# Designing a nanobody against TusA

The target is the tRNA 2-thiouridine(34) synthase TusA from *Vibrio breoganii*: MELLNVKTLLCPEPVMMVRKAVRKMKEGEQLKILATDPSTQRDLPAFCMHMDHTLVEQSANDGVFTFIIQKGNC

The starting binder is a 126-residue nanobody (VHH), numbered sequentially along its chain: QVQLQESGGGLVQAGGSLRLSCAASGNIRSILVYGWYRQAPGKERELVASIYSDGGTEYADSVKGRFTISRDNAKNTVYLQMNSLKPEDTAVYYCAAVDDSTGYIDTYDPRDWAYWGQGTQVTVSS

Structure prediction before any mutation:
Amino acid sequence: MELLNVKTLLCPEPVMMVRKAVRKMKEGEQLKILATDPSTQRDLPAFCMHMDHTLVEQSANDGVFTFIIQKGNC
Amino acid sequence: QVQLQESGGGLVQAGGSLRLSCAASGNIRSILVYGWYRQAPGKERELVASIYSDGGTEYADSVKGRFTISRDNAKNTVYLQMNSLKPEDTAVYYCAAVDDSTGYIDTYDPRDWAYWGQGTQVTVSS
């Protein structure tokens, strides 16, 4: 699984980097994302909904937010 | 700096089991992923199993259902339990780690892994 570490980065950088990484992916491929900016808990689900990607997982532990996104049709 | 030390390799009959250990020391709080790679003679290193800081795991298709990666945070040790071993599993097995660098990491590319152990030989006889 491809990994994107955006811990310590602040809005809008985490979402911008996720968009850039997903653009390179093929349909059905998954990306694991590690973040610390609380805005990602709203912004990444919204990105998936807007772009028709699947938010496979979203969790939080000890200040680190984990997301798994599966690329859909764009 | 992170140091990784493998142990547990050896000679085993096909169908047998081995457990590899990787002891981690140094600045280990920054590690995002631990992994086991293997390299058979004349072949490129390949990722066998990985364990992420959140406890998630991934396996190569060739070892799914036979190998299990785990970690013991109290001992700072990562394990690879290898069951139902086959002669084609014969290789040098390396422990590796990815640090917390910001950005994109391809865990299937050995060049993206920051730290490596010295390797331990596993030989599976037919």

The site centres on the target's N-terminus and first strand, Met1 to Asn5. The binder's CDR3 runs alongside, pairing backbone to backbone with target Leu3 and Asn5, while CDR1 and CDR2 reach across to target Lys32 and Leu34.

Structures and outcomes alike are computed, not measured: each effect comes from comparing predicted interfaces. Every swap is made in the binder, and each design is compared with the template, the best design so far.

## 1. Asp100 to Pro

Asp100, in CDR3, only grazes the target's Asn5 and Lys7. Does swapping it for Pro weaken predicted binding?

Yes, severely, and the model cannot place the binder reliably. Proline lacks a backbone NH and restricts the chain, so it may distort the loop leading into the paired strand. The template stays.

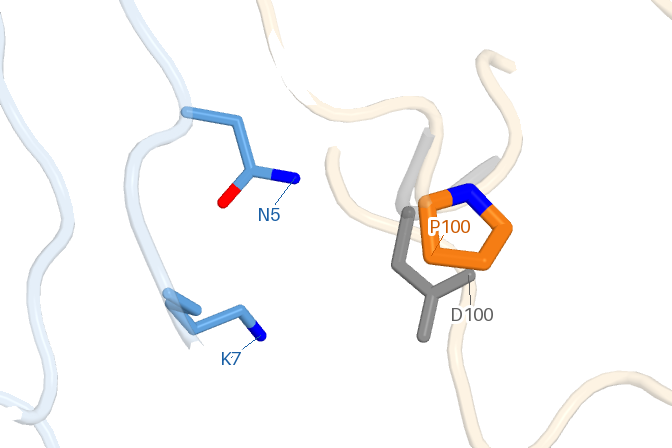
Asp100 to Pro beside target Asn5 and Lys7, with the old side chain gray, the new one orange and target residues blue. The close-ups each come from a single predicted structure, whose polar contacts are dashed; some don't hold up in repeat predictions, and the text doesn't count them.

## 2. Thr107 to His

Thr107, in CDR3, hydrogen-bonds to the backbone of target Met1. Does the His variant retain, exceed or fall short of the template's predicted binding?

It falls short, with no dependable binding geometry. A bulky imidazole probably cannot reproduce the bond made by threonine's short side chain. Thr107 is kept.

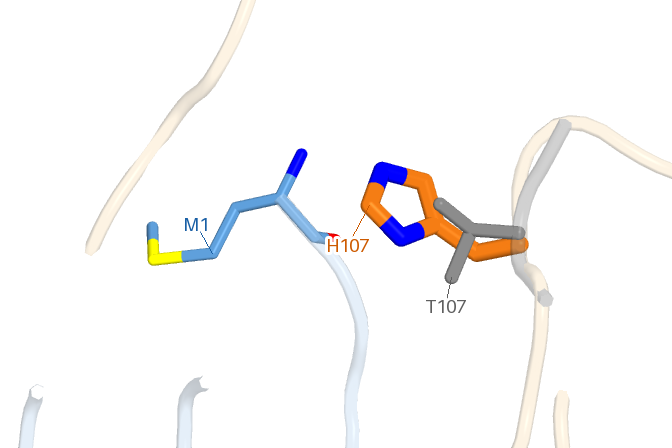
Thr107 to His near target Met1.

## 3. Thr102 to Ser, Tyr104 to Phe, Tyr108 to Phe

In CDR3, Thr102 rests on target Leu9, Tyr104 bonds to target Glu2 and packs against it and Ala21, and Tyr108 bonds to the target's Met1 backbone. Do these swaps leave predicted affinity intact?

Yes, it is about the same. Both tyrosine hydrogen bonds vanish and Phe108 hardly reaches the target, but Phe104 packs on target Glu2, Leu4 and Ala21. Ser102 takes over a backbone bond to target Asn5 from binder Ser101. The hydroxyls seem dispensable, though losses and gains could be cancelling. The template is unchanged.

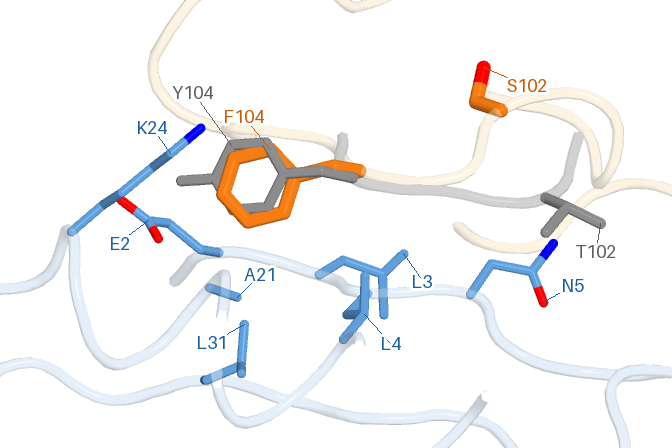
Tyr104 to Phe and Thr102 to Ser, with target Glu2, Leu4, Asn5 and Ala21.

## 4. Tyr104 to Phe

This swap alone removes the hydroxyl that bonds to target Glu2. True or false: the binder is now predicted to bind less well than the template.

False; it is predicted to bind about as well. Phe104 lies against target Glu2, Ala21 and Leu31, suggesting that the ring matters more than the hydroxyl. With nothing gained, Tyr104 remains.

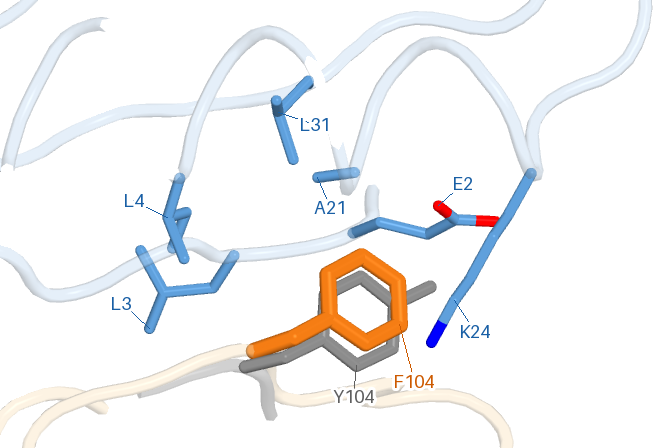
Tyr104 to Phe among target Glu2, Ala21 and Leu31.

## 5. Asp106 to Arg

Asp106, in CDR3, presses against target Glu2, another negative residue. Does Arg weaken predicted binding?

No, it strengthens it. Arg106 only brushes target Met1 and Glu2, so relief of charge repulsion is a likelier cause than any new bond of its own. Its neighbours adjust: Tyr104 reaches target Leu4, Thr107 pairs backbones with target Met1, and Tyr108 bonds to target Glu2. Binder Glu58 and Tyr108 lose their bonds to the Met1 backbone. This design becomes the template.

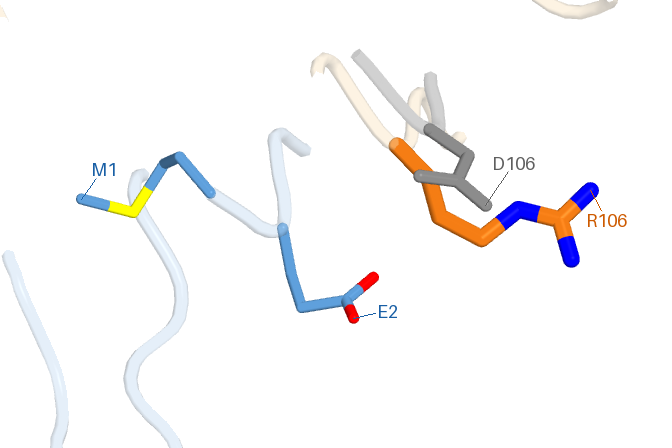
Asp106 to Arg beside target Met1 and Glu2.

## 6. Tyr104 to Arg

Tyr104 now bonds to target Glu2 and packs against it, Leu4, Ala21 and Leu31. Will the Arg variant match, beat or trail the template in predicted binding?

It trails. Arg104 forms a salt bridge with target Glu2, but gives up the nonpolar contacts and approaches the positive target Lys24. Binder Thr107 also loses its backbone pairing. The bridge apparently cannot repay those costs, and the swap is dropped.

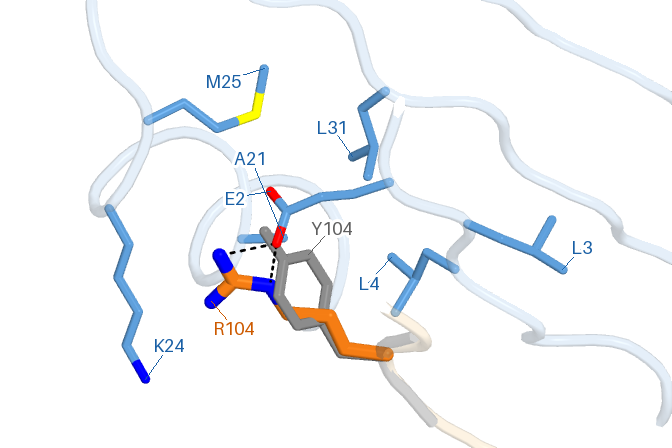
Tyr104 to Arg with target Glu2, Leu4, Ala21, Lys24 and Leu31.

## 7. Tyr52 to Arg, Tyr104 to Leu, Tyr108 to His

Tyr52, in CDR2, covers target Met1, Leu3 and Lys32. Tyr104 occupies the patch around target Leu4, and Tyr108 contacts target Met1 and Glu2. Does predicted affinity survive these swaps?

No, it drops sharply, and no convincing complex emerges. Arg52 could be repelled by target Lys32, and Leu104 may fill its patch poorly, but no single swap can be blamed. None is kept.

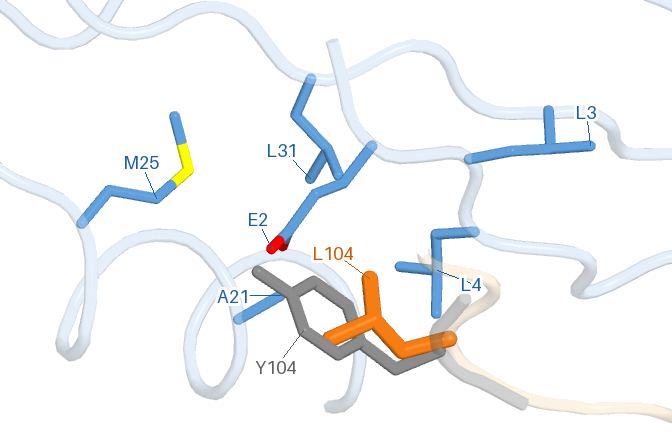
Tyr104 to Leu near target Glu2, Leu4, Ala21 and Leu31.

## 8. Asp100 to Trp

In this template, Asp100 bonds to target Asn5 through both backbone and side chain, and forms a salt bridge with target Lys7. True or false: Trp lowers predicted binding.

True, the prediction is weaker. Trp100 keeps only the backbone bond, while binder Ser101 and Thr102 lose their contacts with target Asn5 and Leu9, respectively. A large nonpolar ring seems to unsettle this polar corner. Asp100 stays.

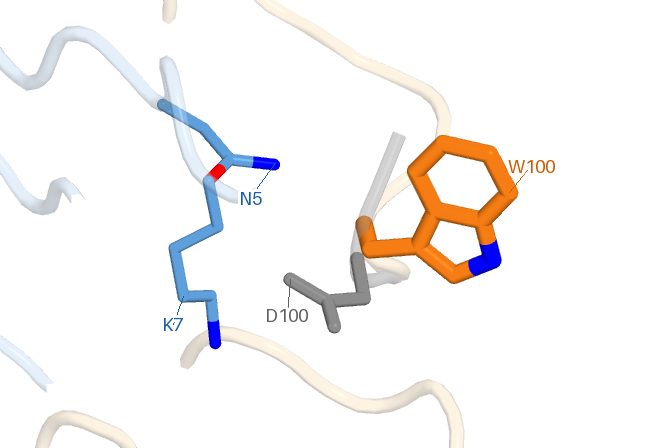
Asp100 to Trp beside target Asn5 and Lys7.

## 9. Leu32 to Thr, Asp54 to Asn, Glu58 to Leu

The binder's Leu32, in CDR1, packs on target Leu3, Asn5 and Leu34. In CDR2, Asp54 forms a salt bridge with target Lys32 and bonds to target Thr66, while Glu58 touches target Met1. Do these swaps weaken predicted binding?

Yes, greatly, leaving the binder's position uncertain. Shrinking a hydrophobic contact and neutralising a salt bridge are both plausible causes, but their effects are not separated. The template stands.

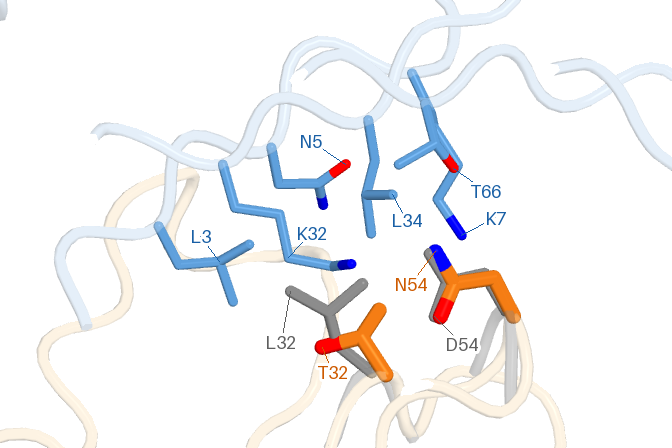
Asp54 to Asn and Leu32 to Thr, laid onto the template's pose, with target Leu3, Asn5, Lys32, Leu34 and Thr66.

## 10. Tyr52 to Trp, Ser101 to Gln, Thr107 to Asn

Tyr52 lies over target Met1, Leu3 and Lys32. In CDR3, Ser101's backbone bonds to target Asn5, and Thr107 bonds to the target's Met1 backbone. Determine whether this variant retains, exceeds or falls short of the template's predicted binding.

It falls far short, without a trustworthy docked structure. Each new side chain is larger, so crowding is possible, and losing Thr107 has hurt before. The swaps are discarded.

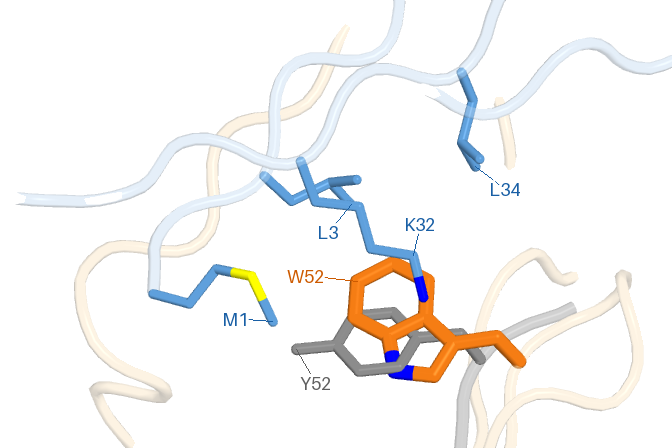
Tyr52 to Trp with target Met1, Leu3, Lys32 and Leu34.

## 11. Ser53 to Arg, Ser101 to Glu, Tyr104 to Asp

Ser53, in CDR2, skims target Lys7 and Leu34. Ser101 bonds to target Asn5, and Tyr104 sits between target Glu2 and nonpolar side chains. Is predicted affinity intact after the swaps?

No, it falls steeply, and the model settles on no clear arrangement. Asp104 would lose the ring and face the like-charged target Glu2, and Arg53 might repel target Lys7. Either could contribute, and nothing is carried forward.

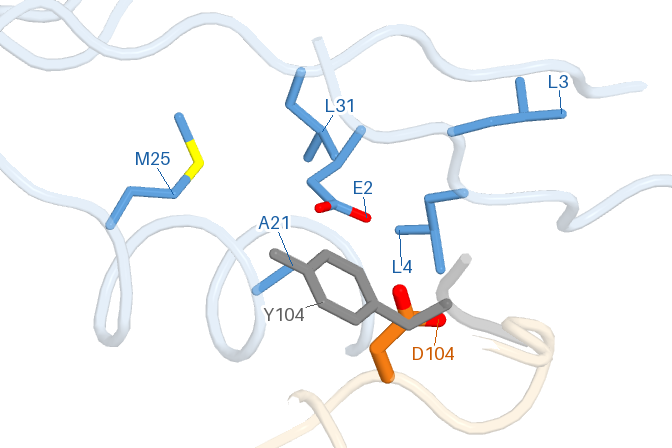
Tyr104 to Asp near target Glu2, Leu4, Ala21 and Leu31.

## 12. Leu32 to Met

The binder's Leu32 touches target Leu3, Asn5 and Leu34. True or false: with Met here, predicted binding no longer matches the template's.

False; it is essentially level. Met32 loses target Leu3 but keeps Asn5 and Leu34, so a similarly sized hydrophobic residue seems adequate. Binder Asp100 also loses its salt bridge to target Lys7, without evident cost. Leu32 is retained.

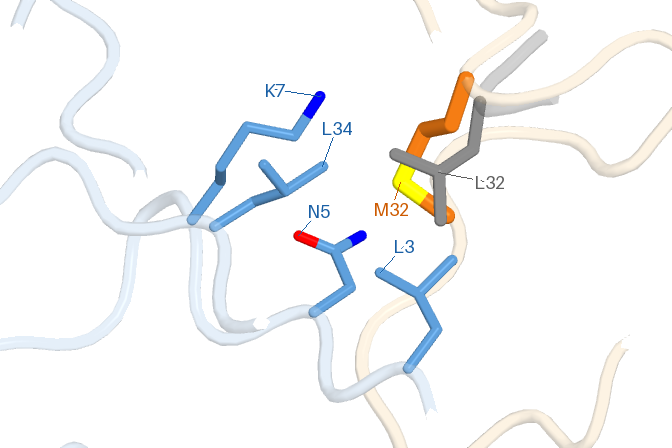
Leu32 to Met with target Leu3, Asn5 and Leu34.

## 13. Gly103 to His

Gly103, in CDR3, pairs its backbone with that of target Asn5 and has no side chain to offer. Does His weaken predicted binding?

No, the prediction improves. His103 preserves the pairing, adds a hydrogen bond to the target's Asn5 backbone and packs on Met17 in a target helix. Nearby contacts reshuffle, with binder Thr102 replacing Ser101 as a partner of Asn5. The ring probably fills space that glycine leaves empty. This is the new template.

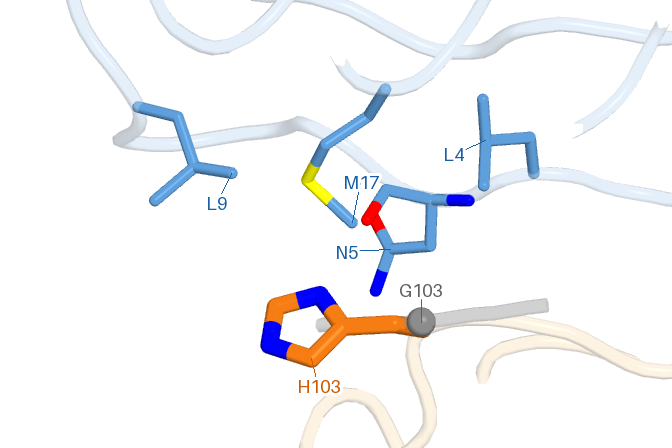
Gly103 to His with target Leu4, Asn5, Leu9 and Met17.

## 14. Tyr52 to Ile, Ile105 to Leu, Tyr108 to Ala

Tyr52 covers target Met1, Leu3 and Lys32. Ile105, in CDR3, pairs backbones with target Leu3 and packs against it, and Tyr108 leans on target Met1. Does the variant retain, exceed or fall short of the template's predicted binding?

It retains it. Ile52 and Leu105 reproduce the old contacts. Ala108 has no lasting contact, while binder Glu58 regains its bond to the target's Met1 backbone. Neither aromatic ring appears essential in this combination. The template carries on unchanged.

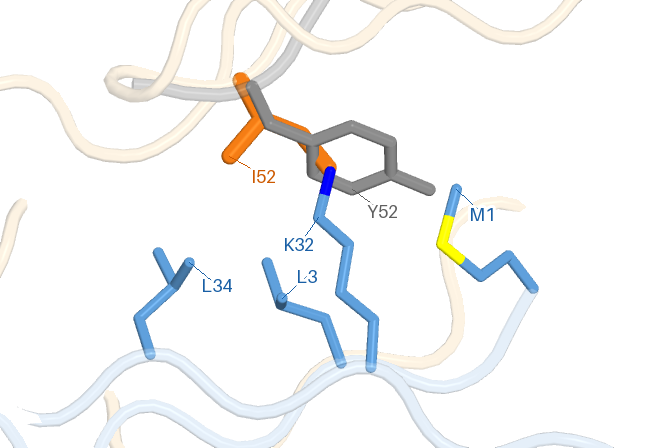
Tyr52 to Ile with target Met1, Leu3 and Lys32.

## 15. Leu32 to Ser

The binder's Leu32 now packs on target Leu3 and Asn5. Does Ser leave predicted affinity intact?

No, it drops. Ser32 makes only glancing contacts, and binder Asp100 and Thr102 lose their backbone bonds to target Asn5. Since Met is tolerated, the position probably needs nonpolar bulk. The swap is set aside.

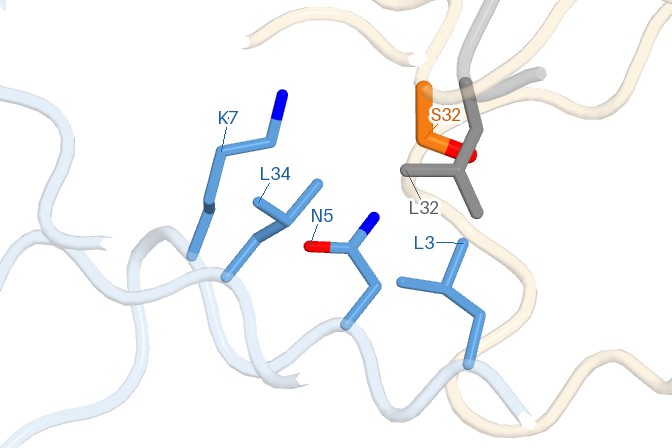
Leu32 to Ser near target Leu3, Asn5, Lys7 and Leu34.

## 16. Val33 to Leu, His103 to Leu, Tyr108 to Asp

Val33, in CDR1, grazes target Leu3. His103 engages target Asn5 and Met17, and Tyr108 rests on target Met1. True or false: these swaps reduce predicted binding.

True, and by a wide margin. Leu103 keeps the backbone pairing but loses histidine's extra bond and its contact with target Met17. Leu33 gains nothing, and Asp108 barely meets target Met1 while returning negative charge to the region of target Glu2. The cost may be shared, and the template stays.

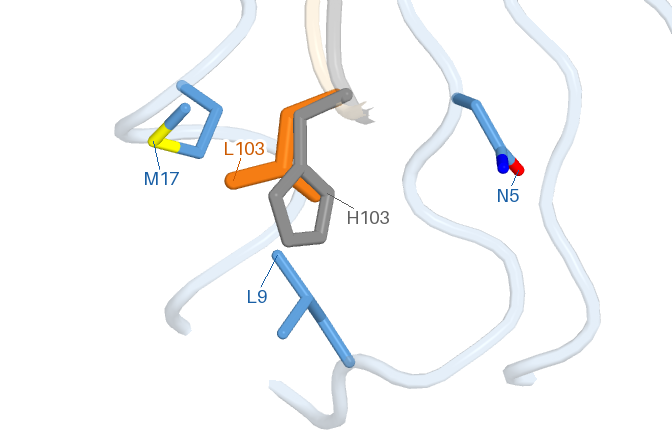
His103 to Leu with target Asn5, Leu9 and Met17.

## 17. Thr102 to Val

Thr102 bonds to target Asn5 through its backbone. Does Val weaken predicted binding?

No, it looks unaffected. Val102 has a similar shape and makes the same backbone bond, so the hydroxyl seems unnecessary. The template keeps Thr102.

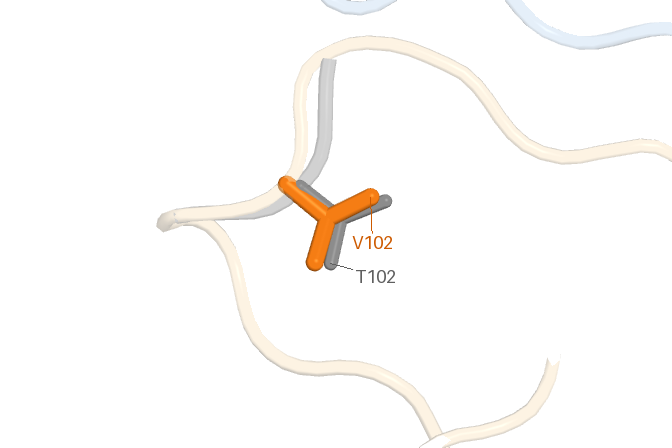
Thr102 to Val, with no target residue close enough to be drawn.

## 18. Tyr52 to Val, Thr102 to Val, Ile105 to Val

Tyr52 packs on target Met1, Leu3 and Lys32, Thr102 bonds to target Asn5, and Ile105 pairs with and packs on target Leu3. Will this variant match, beat or trail the template in predicted binding?

It beats it. Val52 still contacts target Leu3 and Lys32, and Val102 and Val105 keep their backbone bonds, though Val105 no longer packs on Leu3. Binder Val33 now does, while binder Glu58 bonds to target Met1 and Thr107 packs against it. Smaller side chains may let the surfaces settle closer. Val102 is neutral alone, which points to the other swaps or to the combination. All are kept.

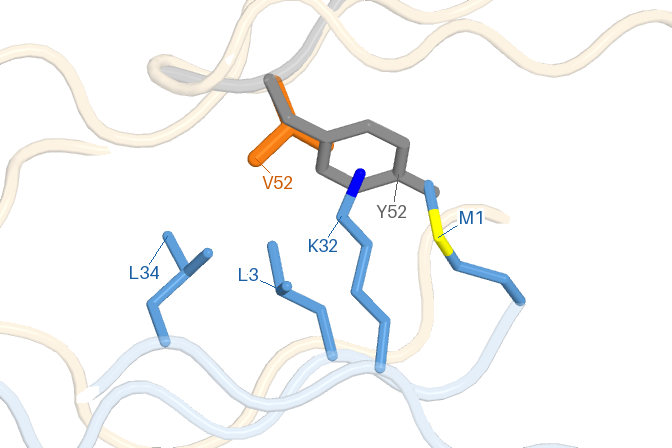
Tyr52 to Val with target Met1, Leu3, Lys32 and Leu34.

## The resulting binder

Design 18 is the best overall, with a confidently modelled interface and far better predicted binding than the start. It carries Val52, Val102, His103, Val105 and Arg106.

Its sequence is: QVQLQESGGGLVQAGGSLRLSCAASGNIRSILVYGWYRQAPGKERELVASIVSDGGTEYADSVKGRFTISRDNAKNTVYLQMNSLKPEDTAVYYCAAVDDSVHYVRTYDPRDWAYWGQGTQVTVSS

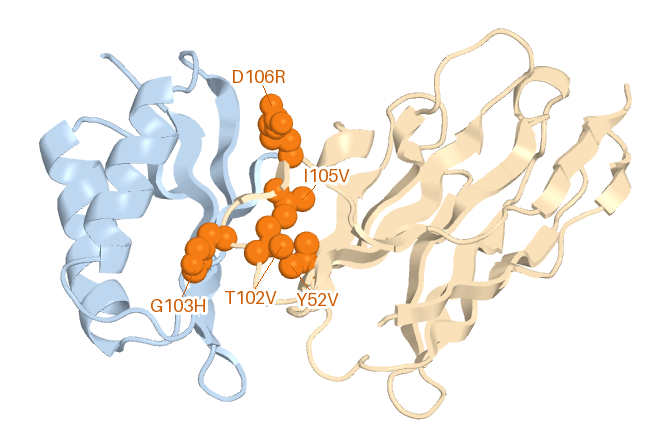
The final complex, with the target pale blue, the binder pale orange and side chains that differ from the start as orange spheres.

## What this target wants

The predictions favor a CDR3 that pairs with the target's first residues, binder positions 103, 105 and 107 meeting target Asn5, Leu3 and Met1. They favor His at 103, reaching target Leu9 and Met17, an aromatic ring at 104 near target Leu4, and Thr at 107. At 106, Arg is preferred to an acid facing target Glu2.

Around target Leu3, they favor Leu or Met at binder position 32 and, in combination, compact Val at 52 and 105. Binder Asp54 keeps a salt bridge to target Lys32, though its value is never tested alone. Positions 102 and 108 appear more forgiving.

The swaps to avoid, on these predictions, are Pro or Trp at 100, Ser at 32, Arg at 104 and His at 107. Added bulk or charge at 52, 53 and 101, and acids at 104 or 108, are also suspect, but appear only alongside other swaps.